# Editing a helical minibinder against a fungal profilin

The surface this binder covers, on a profilin from the Eurotiales fungi, is a stretch of beta sheet bordered by loops and helices. It mixes aromatic and aliphatic side chains with acids and lysines, and the 93-residue binder lies across it with two helices.

Target sequence: MSWDGYLSQHIVGSGHVDKAIIIDQTGQAIWGKSSETQLSPEEMNKIAFAFNDSSNAEKEGITVEGRKYFFSKIDELDNIPVLHCAKGKEGIIAAKCSQSILVSHYPESSPVGTAIDFIQGQAKHLIANSL

Starting binder: QEEEEEEDEEDFRLAIENIREFMKYRRRKRRAARKRAAEEAGEEGDEEEEEEEEEEDEEMREEIRYIMRNYEYYLKQNKQAMKELKKKSKKKQ

Backbone model:
């Protein structure tokens, strides 16, 4: 299964998120994406860097596909760091894996709790496969 | 311009509730995990659970206030930038 197929069929297909992108852990390359929309190099770098130092994200927010999301928190449960950012009732959930970062967007219709549980479960699966 | 500011304020108000829901959910998940681990280990946990809830409630309130302060800073910076753009625009006329 390709990265694009995994993201579109399994992750977006779950109904908890409507977009997903997987990038390398340094924020320099896209491994795959669920749709044709693009995460810019600057956006990738800032998401990856937020896991090392969130101070700029806390002040400026995080931009994804040209839309600014307010920084919420980097929260760690079961040793998986998860970044949450919000814009209105929608948001960004990014989980830091072993070699990658799984970045997702959830729409207004998705409860944030179930969306983050799902994304954290996928991150755990990727980590179990050393990804 | 005024419509953009009104939209940003509404987005932020809704975002704060979104963030609060996220934090409450994660707090509940942590408490449930700790309670299960304590029960499996045979530990007593009722008084510790209540103290942890109070501490977590205070932490969440402080985290929300920090986010609110960052938003106020963001608004201040945007207002200053818009004033500078208007001054430059008038100078060129």
């Amino acid at each position: 299964m390709s990265w694009d197929g995994y993201l579109s069929q399994h992750i977006v297909g779950s109904g908890h998120v409507d977009k997903a992108i997987i990038i390398d852990q340094t924020g320099q390359a896209i491994w795959g994406k669920s749709s044709e929309t693009q995460l810019s190099p600057e956006e990738m770098n800032k998401i990856a860097f937020a896991f090392n130092d969130s101070s700029n994200a806390e002040k400026e927010g995080i931009t994804v596909e040209g839309r600014k999301y307010f920084f919420s928190k980097i929260d760690e449960l079961d040793n998986i760091p998860v970044l949450h950012c919000a814009k209105g009732k929608e948001g960004i959930i990014a989980a830091k894996c072993s070699q990658s970062i799984l970045v997702s967007h959830y729409p207004e219709s998705s409860p944030v709790g179930t969306a983050i549980d799902f994304i954290q479960g996928q991150a755990k699966h990727l980590i179990a496969n050393s990804l | 311009q005024e419509e953009e500011e009104e939209e940003d304020e509404e987005d932020f108000r809704l975002a704060i509730e979104n963030i609060r829901e996220f934090m409450k959910y994660r707090r509940r998940k942590r408490r449930a995990a700790r309670k299960r681990a304590a029960e499996e280990a045979g530990e007593e946990g009722d008084e510790e659970e209540e103290e942890e809830e109070e501490e977590e409630d205070e932490e969440m309130r402080e985290e929300i206030r920090y986010i609110m302060r960052n938003y106020e800073y963001y608004l201040k910076q945007n207002k200053q930038a818009m004033k500078e753009l208007k001054k430059k625009s008038k100078k060129k006329q």

Every structure and binding effect described here was computed, and none was measured. Each step edited the current lead, meaning the best design so far. Residues belong to the binder unless marked as the target's.

## Step 1: D11E and A33N

In the first helix, Asp11 formed a salt bridge with the target's Lys87 and a backbone hydrogen bond with its Gly88, while Ala33 had no lasting contact. For this variant, we'd expect stronger binding than the starting design's, and it became the current lead.

Glu11 lost the backbone bond but kept the bridge and also leaned against the lysine. Asn33 grazed the target's Leu77 and Asp78. Either longer side chain may have helped.

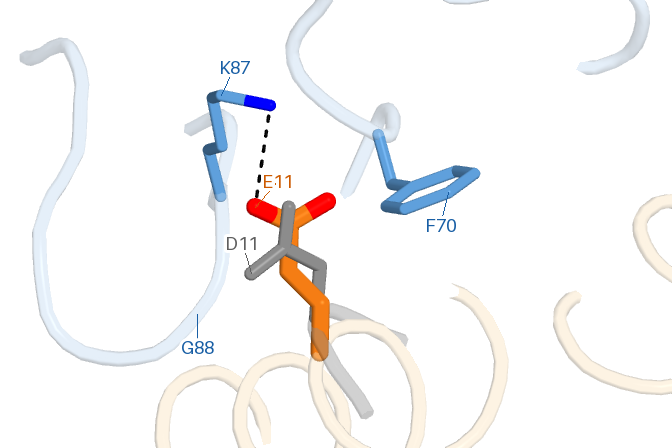
D11E near the target's Phe70, Lys87 and Gly88, with the old side chain gray, the new one orange and the target blue. Dashes in these pictures mark polar contacts in a single prediction; the text counts only contacts that most of the models share.

## Step 2: E11I and F12E

Glu11 paired with the target's Lys87, and Phe12 rested on its Phe70. Should these edits be adopted, the target is predicted to be held more weakly.

Ile11 still touched the lysine but had no charge to offer, and Glu12 found no partner. Losing a salt bridge and an aromatic contact together probably contributed, and both edits were dropped.

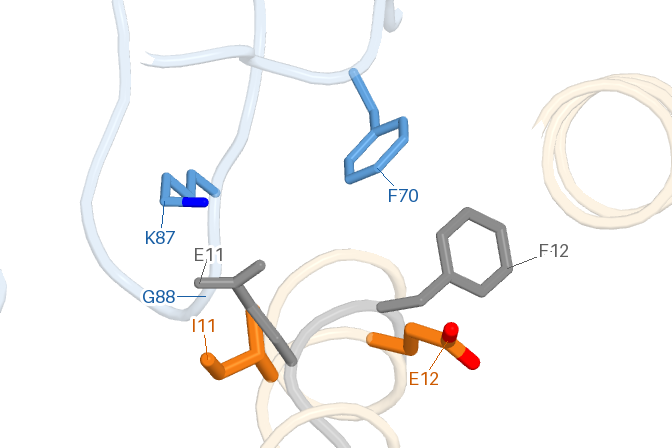
E11I and F12E beside the target's Phe70, Lys87 and Gly88.

## Step 3: F22T and I67V

Phe22 spanned the target's Lys73, Asp75, His84, Val112 and Ile116, while Ile67, in the second helix, lay against its Ser72. In terms of predicted binding, the pair was a large step backward.

Thr22 no longer reached the target's Lys73 or Asp75, and Val67 only brushed the sheet. Both smaller side chains probably left the fit looser.

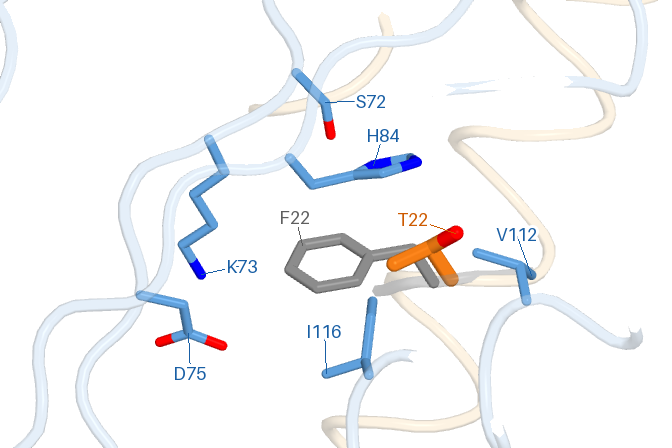
F22T among the target's Lys73, Asp75, His84, Val112 and Ile116.

## Step 4: E11R and F22D

These edits replaced the acid facing the target's Lys87 and the ring between its His84, Val112 and Ile116. The binder's computed affinity fell sharply.

No reliable bound arrangement emerged, so there were no contacts to read. Like charges are a plausible problem at both sites: arginine beside the target's Lys87, and aspartate near its Asp75.

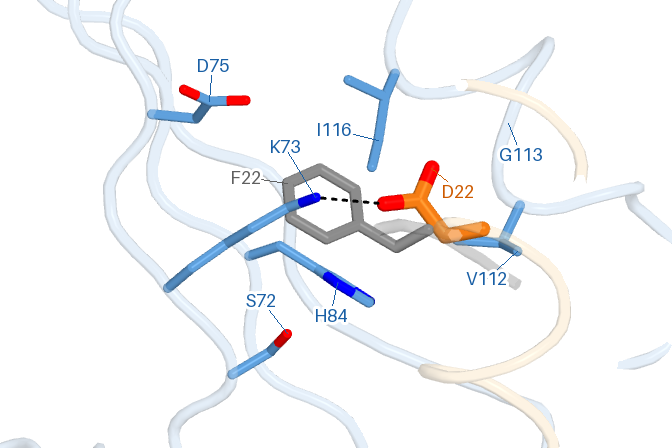
F22D with the target's Asp75, His84, Val112 and Ile116.

## Step 5: E21I and I67N

Glu21 touched the target's Val112, and Ile67 its Ser72. We'd expect this variant to bind more weakly than the current lead.

Ile21 kept its contact, but Asn67 only skimmed the target's Phe71 and Ser72, and Phe22 slipped off its Lys73. As with valine, position 67 made less contact, suggesting that isoleucine fills this spot better.

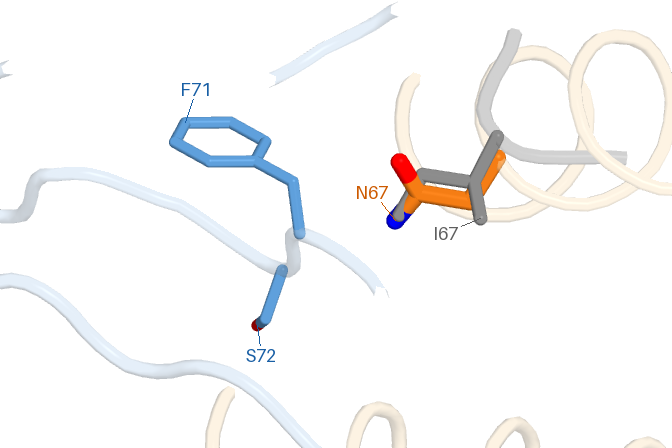
I67N next to the target's Phe71 and Ser72.

## Step 6: N18Y and Y74T

Asn18 hydrogen-bonded to the target's Tyr106 and the backbone of its Gly88 and Glu90. Tyr74, in the second helix, lay along the target's Lys68. With both edits, the predicted grip on the target was far weaker.

The binder could not be placed with confidence. A bulky tyrosine probably cannot reproduce the compact amide's hydrogen bonds, though shortening position 74 may also have mattered.

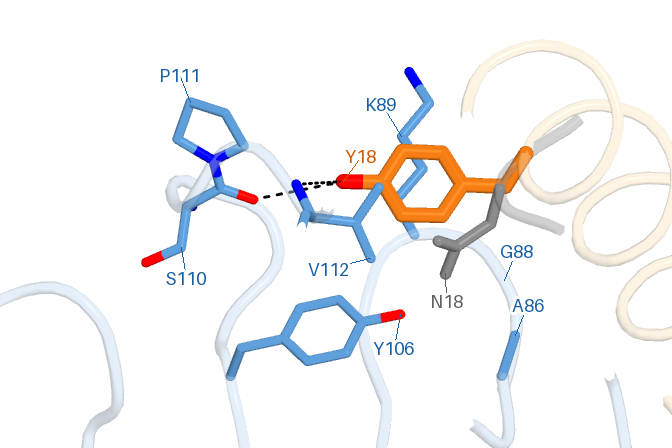
N18Y near the target's Ala86, Gly88, Lys89 and Tyr106.

## Step 7: F22L and R30Q

Phe22 covered the patch around the target's His84, and Arg30 bound its Asp75 through a salt bridge and its Glu76 through the backbone. For modelled binding, this was a major setback.

Leu22 stayed on the target's His84, Val112 and Ile116 but missed Lys73 and Asp75. Gln30 engaged nothing steadily, and Arg26 lost contacts too. Hydrophobicity at 22 may not be enough, although the missing charge at 30 could also explain the result.

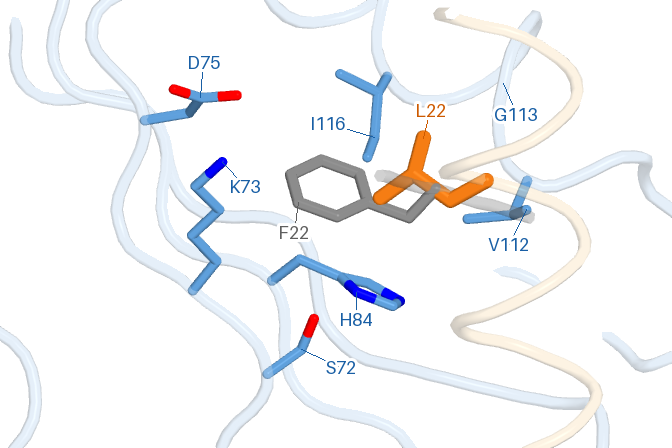
F22L among the target's Lys73, Asp75, His84, Val112 and Ile116.

## Step 8: E3Q and R26Q

Glu3 had no regular partner. Arg26 formed a salt bridge with the target's Asp75, lay against its Leu77 and Ile116, and hydrogen-bonded to its Gln120. Through these edits, predicted affinity held about steady, and the current lead stayed.

Gln3 remained unengaged, and Gln26 held only the target's Asp75. Lys29 picked up the target's Leu77 and Gln120, which may have compensated.

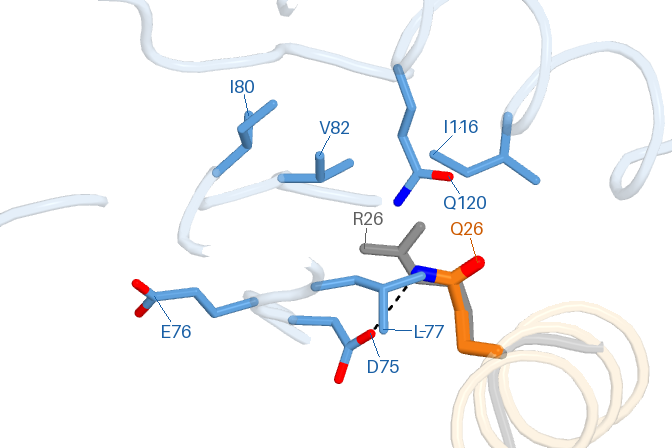
R26Q with the target's Asp75, Leu77, Ile116 and Gln120.

## Step 9: E11Q and F22R

Glu11 supplied the charge opposite the target's Lys87, and Phe22 the ring against its His84, Val112 and Ile116. For this variant, we'd expect much weaker binding than the current lead's.

The model gave no trustworthy complex. Arginine probably suits that partly nonpolar patch poorly, and glutamine cannot form a salt bridge.

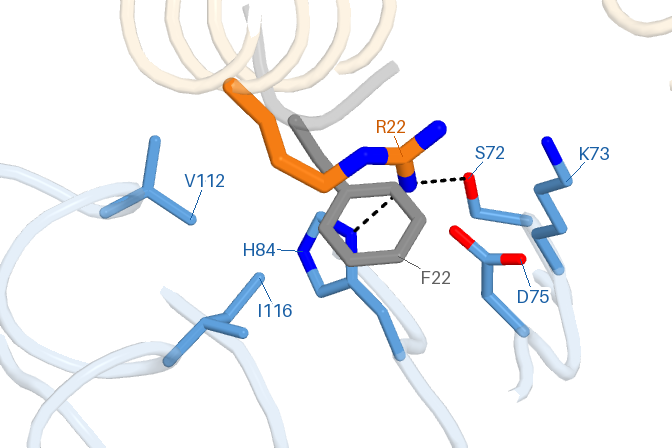
F22R amid the target's Lys73, Asp75, His84, Val112 and Ile116.

## Step 10: A15W and Y66N

Ala15 sat against the target's Ala86, while Tyr66, in the second helix, touched and hydrogen-bonded to its Glu58. Were these edits adopted, the target would be held far more weakly, according to the prediction.

No dependable binding position was found. Tryptophan may be too large where the first helix runs so close to the sheet, and Asn66 may be too short to replace tyrosine.

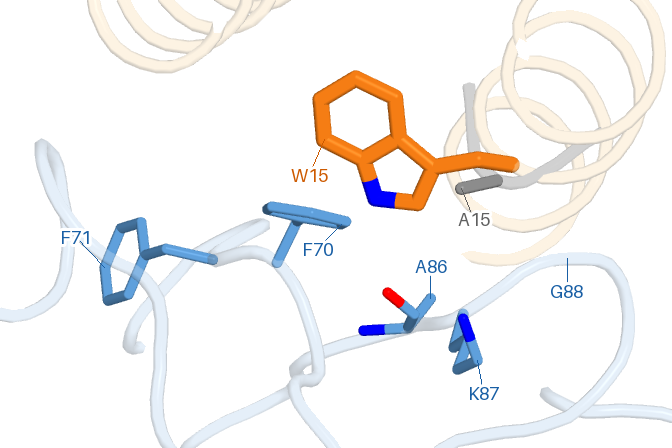
A15W by the target's Phe70, Ala86, Lys87 and Gly88.

## Step 11: F12Q and F22G

Phe12 met the target's Phe70, and Phe22 the patch around its His84. In computed binding, exchanging both rings was a step backward.

Gln12 lost contact and Gly22 hardly met the target, while Asn18 gained contacts with the target's Lys89 and Tyr106. The vacated space probably cost binding, but the contacts don't explain why this variant suffered less than those carrying leucine or threonine at 22.

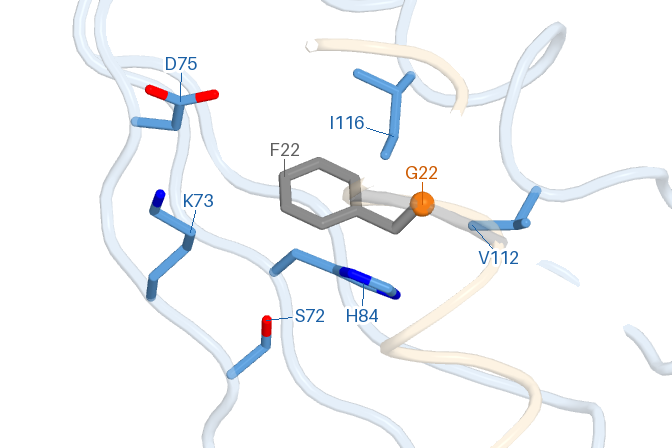
F22G facing the target's His84, Val112 and Ile116.

## Step 12: R30L and N33W

Arg30 held the target's Asp75 and Glu76, and Asn33 lightly touched its Leu77 and Asp78. With these edits, modelled affinity fell.

Leu30 merely brushed the target's Leu77, Trp33 made no stable contact, and Phe22 lost the target's Asp75. This acidic edge seems to prefer polar partners, particularly a positive charge at 30.

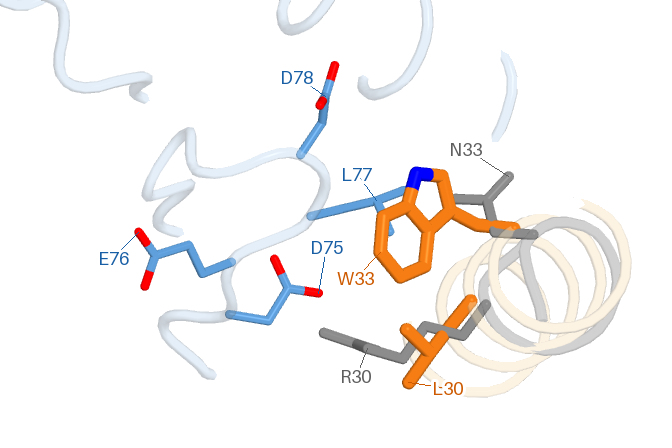
R30L and N33W along the target's Asp75, Glu76, Leu77 and Asp78.

## Step 13: I19V and E63N

Ile19 lay on the target's Ser72 and Ala86, and Glu63, in the second helix, formed a salt bridge with its Lys73. We'd expect this variant to bind far more weakly than the current lead.

Val19 lost the target's Ala86, and Asn63 lost the bridge. Glu59 took over the lysine, but Arg30, Tyr66 and Ile67 each gave up a contact, suggesting that both helices were seated less well.

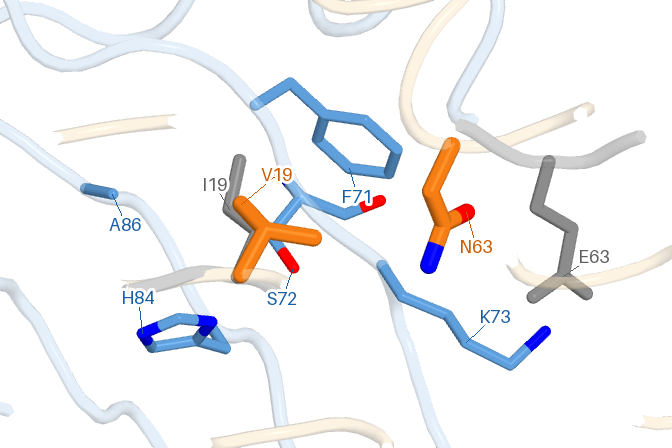
I19V and E63N near the target's Ser72, Lys73 and Ala86.

## Step 14: F12L and Y71R

Phe12 and Tyr71 converged on the target's Phe70 from different helices. With these replacements, the binder's predicted hold was much weaker.

Leu12 kept its contact, whereas Arg71 had none that lasted. Tyr74 reached the target's Phe70, but Asn18, Ile67 and Asn70 each lost a contact. Removing the ring at 71 is the likelier cause, though it was not tested alone.

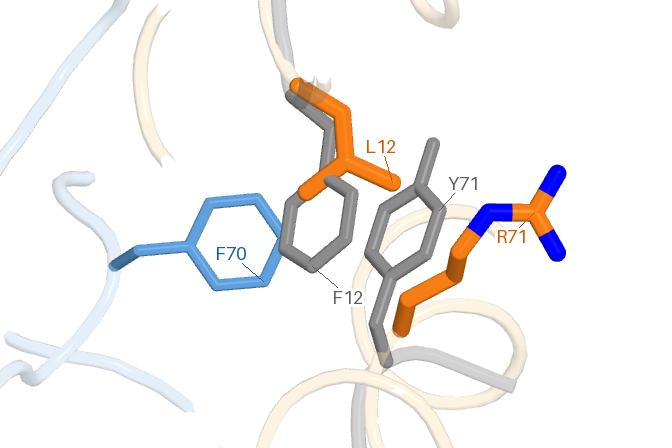
F12L and Y71R around the target's Phe70.

## Step 15: A15G and N70R

Ala15 rested on the target's Ala86. Asn70, in the second helix, touched the target's Lys59 and hydrogen-bonded to the backbone of its Glu58. In terms of predicted binding, the pair was an improvement, and it became the current lead.

Arg70 lay against the target's Glu58 and Phe70 and hydrogen-bonded to the backbone of its Phe71 and Ser72. Gly15 made only faint contact, but may have let the helices resettle: Ile19 and Ile67 reached the target's Phe70, and Asn33 bonded to its Asp78. These gains apparently outweighed Glu11 leaving the target's Lys87 and Phe12 leaving its Phe70.

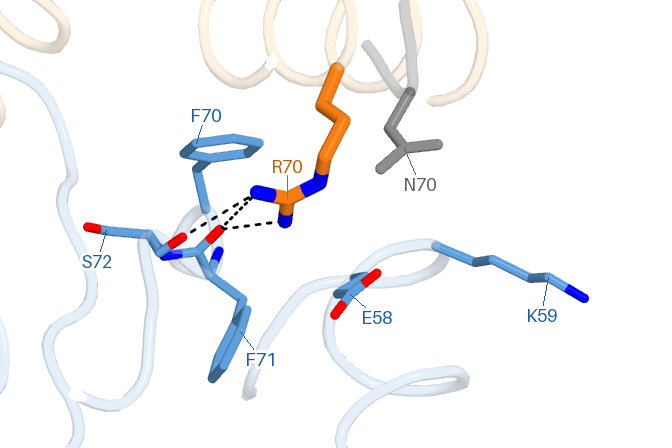
N70R with the target's Glu58, Lys59, Phe70, Phe71 and Ser72.

## Step 16: E21D and K29R

Glu21 by now only grazed the target's Val112, and Lys29 formed a salt bridge with its Asp117. Through these edits, computed affinity stayed about level, so the current lead was kept.

Asp21 remained peripheral and Arg29 preserved the bridge, suggesting that either basic side chain serves here.

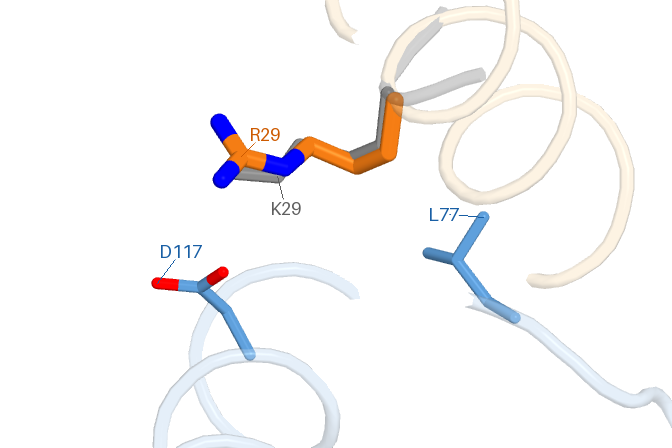
K29R beside the target's Leu77 and Asp117.

## What this target wants from a binder

The best design carried D11E, A15G, A33N and N70R, and was predicted to bind far more strongly than the starting design.

Final binder: QEEEEEEDEEEFRLGIENIREFMKYRRRKRRANRKRAAEEAGEEGDEEEEEEEEEEDEEMREEIRYIMRRYEYYLKQNKQAMKELKKKSKKKQ

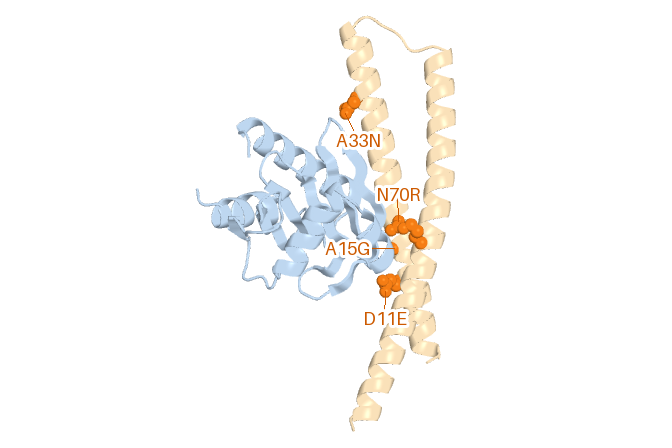
The final complex, with the target pale blue, the binder pale orange and the side chains that differ from the start as orange spheres.

Because edits came in pairs, single-position preferences are inferences. The predictions favor phenylalanine at 22, spanning the target's Lys73, His84, Val112 and Ile116; every variant that replaced it fared worse. They also favor surrounding the target's Phe70 with isoleucines at 19 and 67, tyrosines at 71 and 74, and arginine at 70, which can reach the sheet's backbone.

Around those contacts, the predictions favor a small residue at 15, asparagine at 18 for the target's Gly88, Glu90 and Tyr106, and matched charges: Arg30 for the target's Asp75, Glu63 for its Lys73, and lysine or arginine at 29 for its Asp117. Position 26 tolerated glutamine, and the final interface did without steady contacts from 11 and 12.

The changes to avoid, by these predictions, are bulky rings at 15 or 18, charge or lost ring area at 22, smaller side chains at 19 or 67, arginine at 71, and neutral residues at 30 or 63.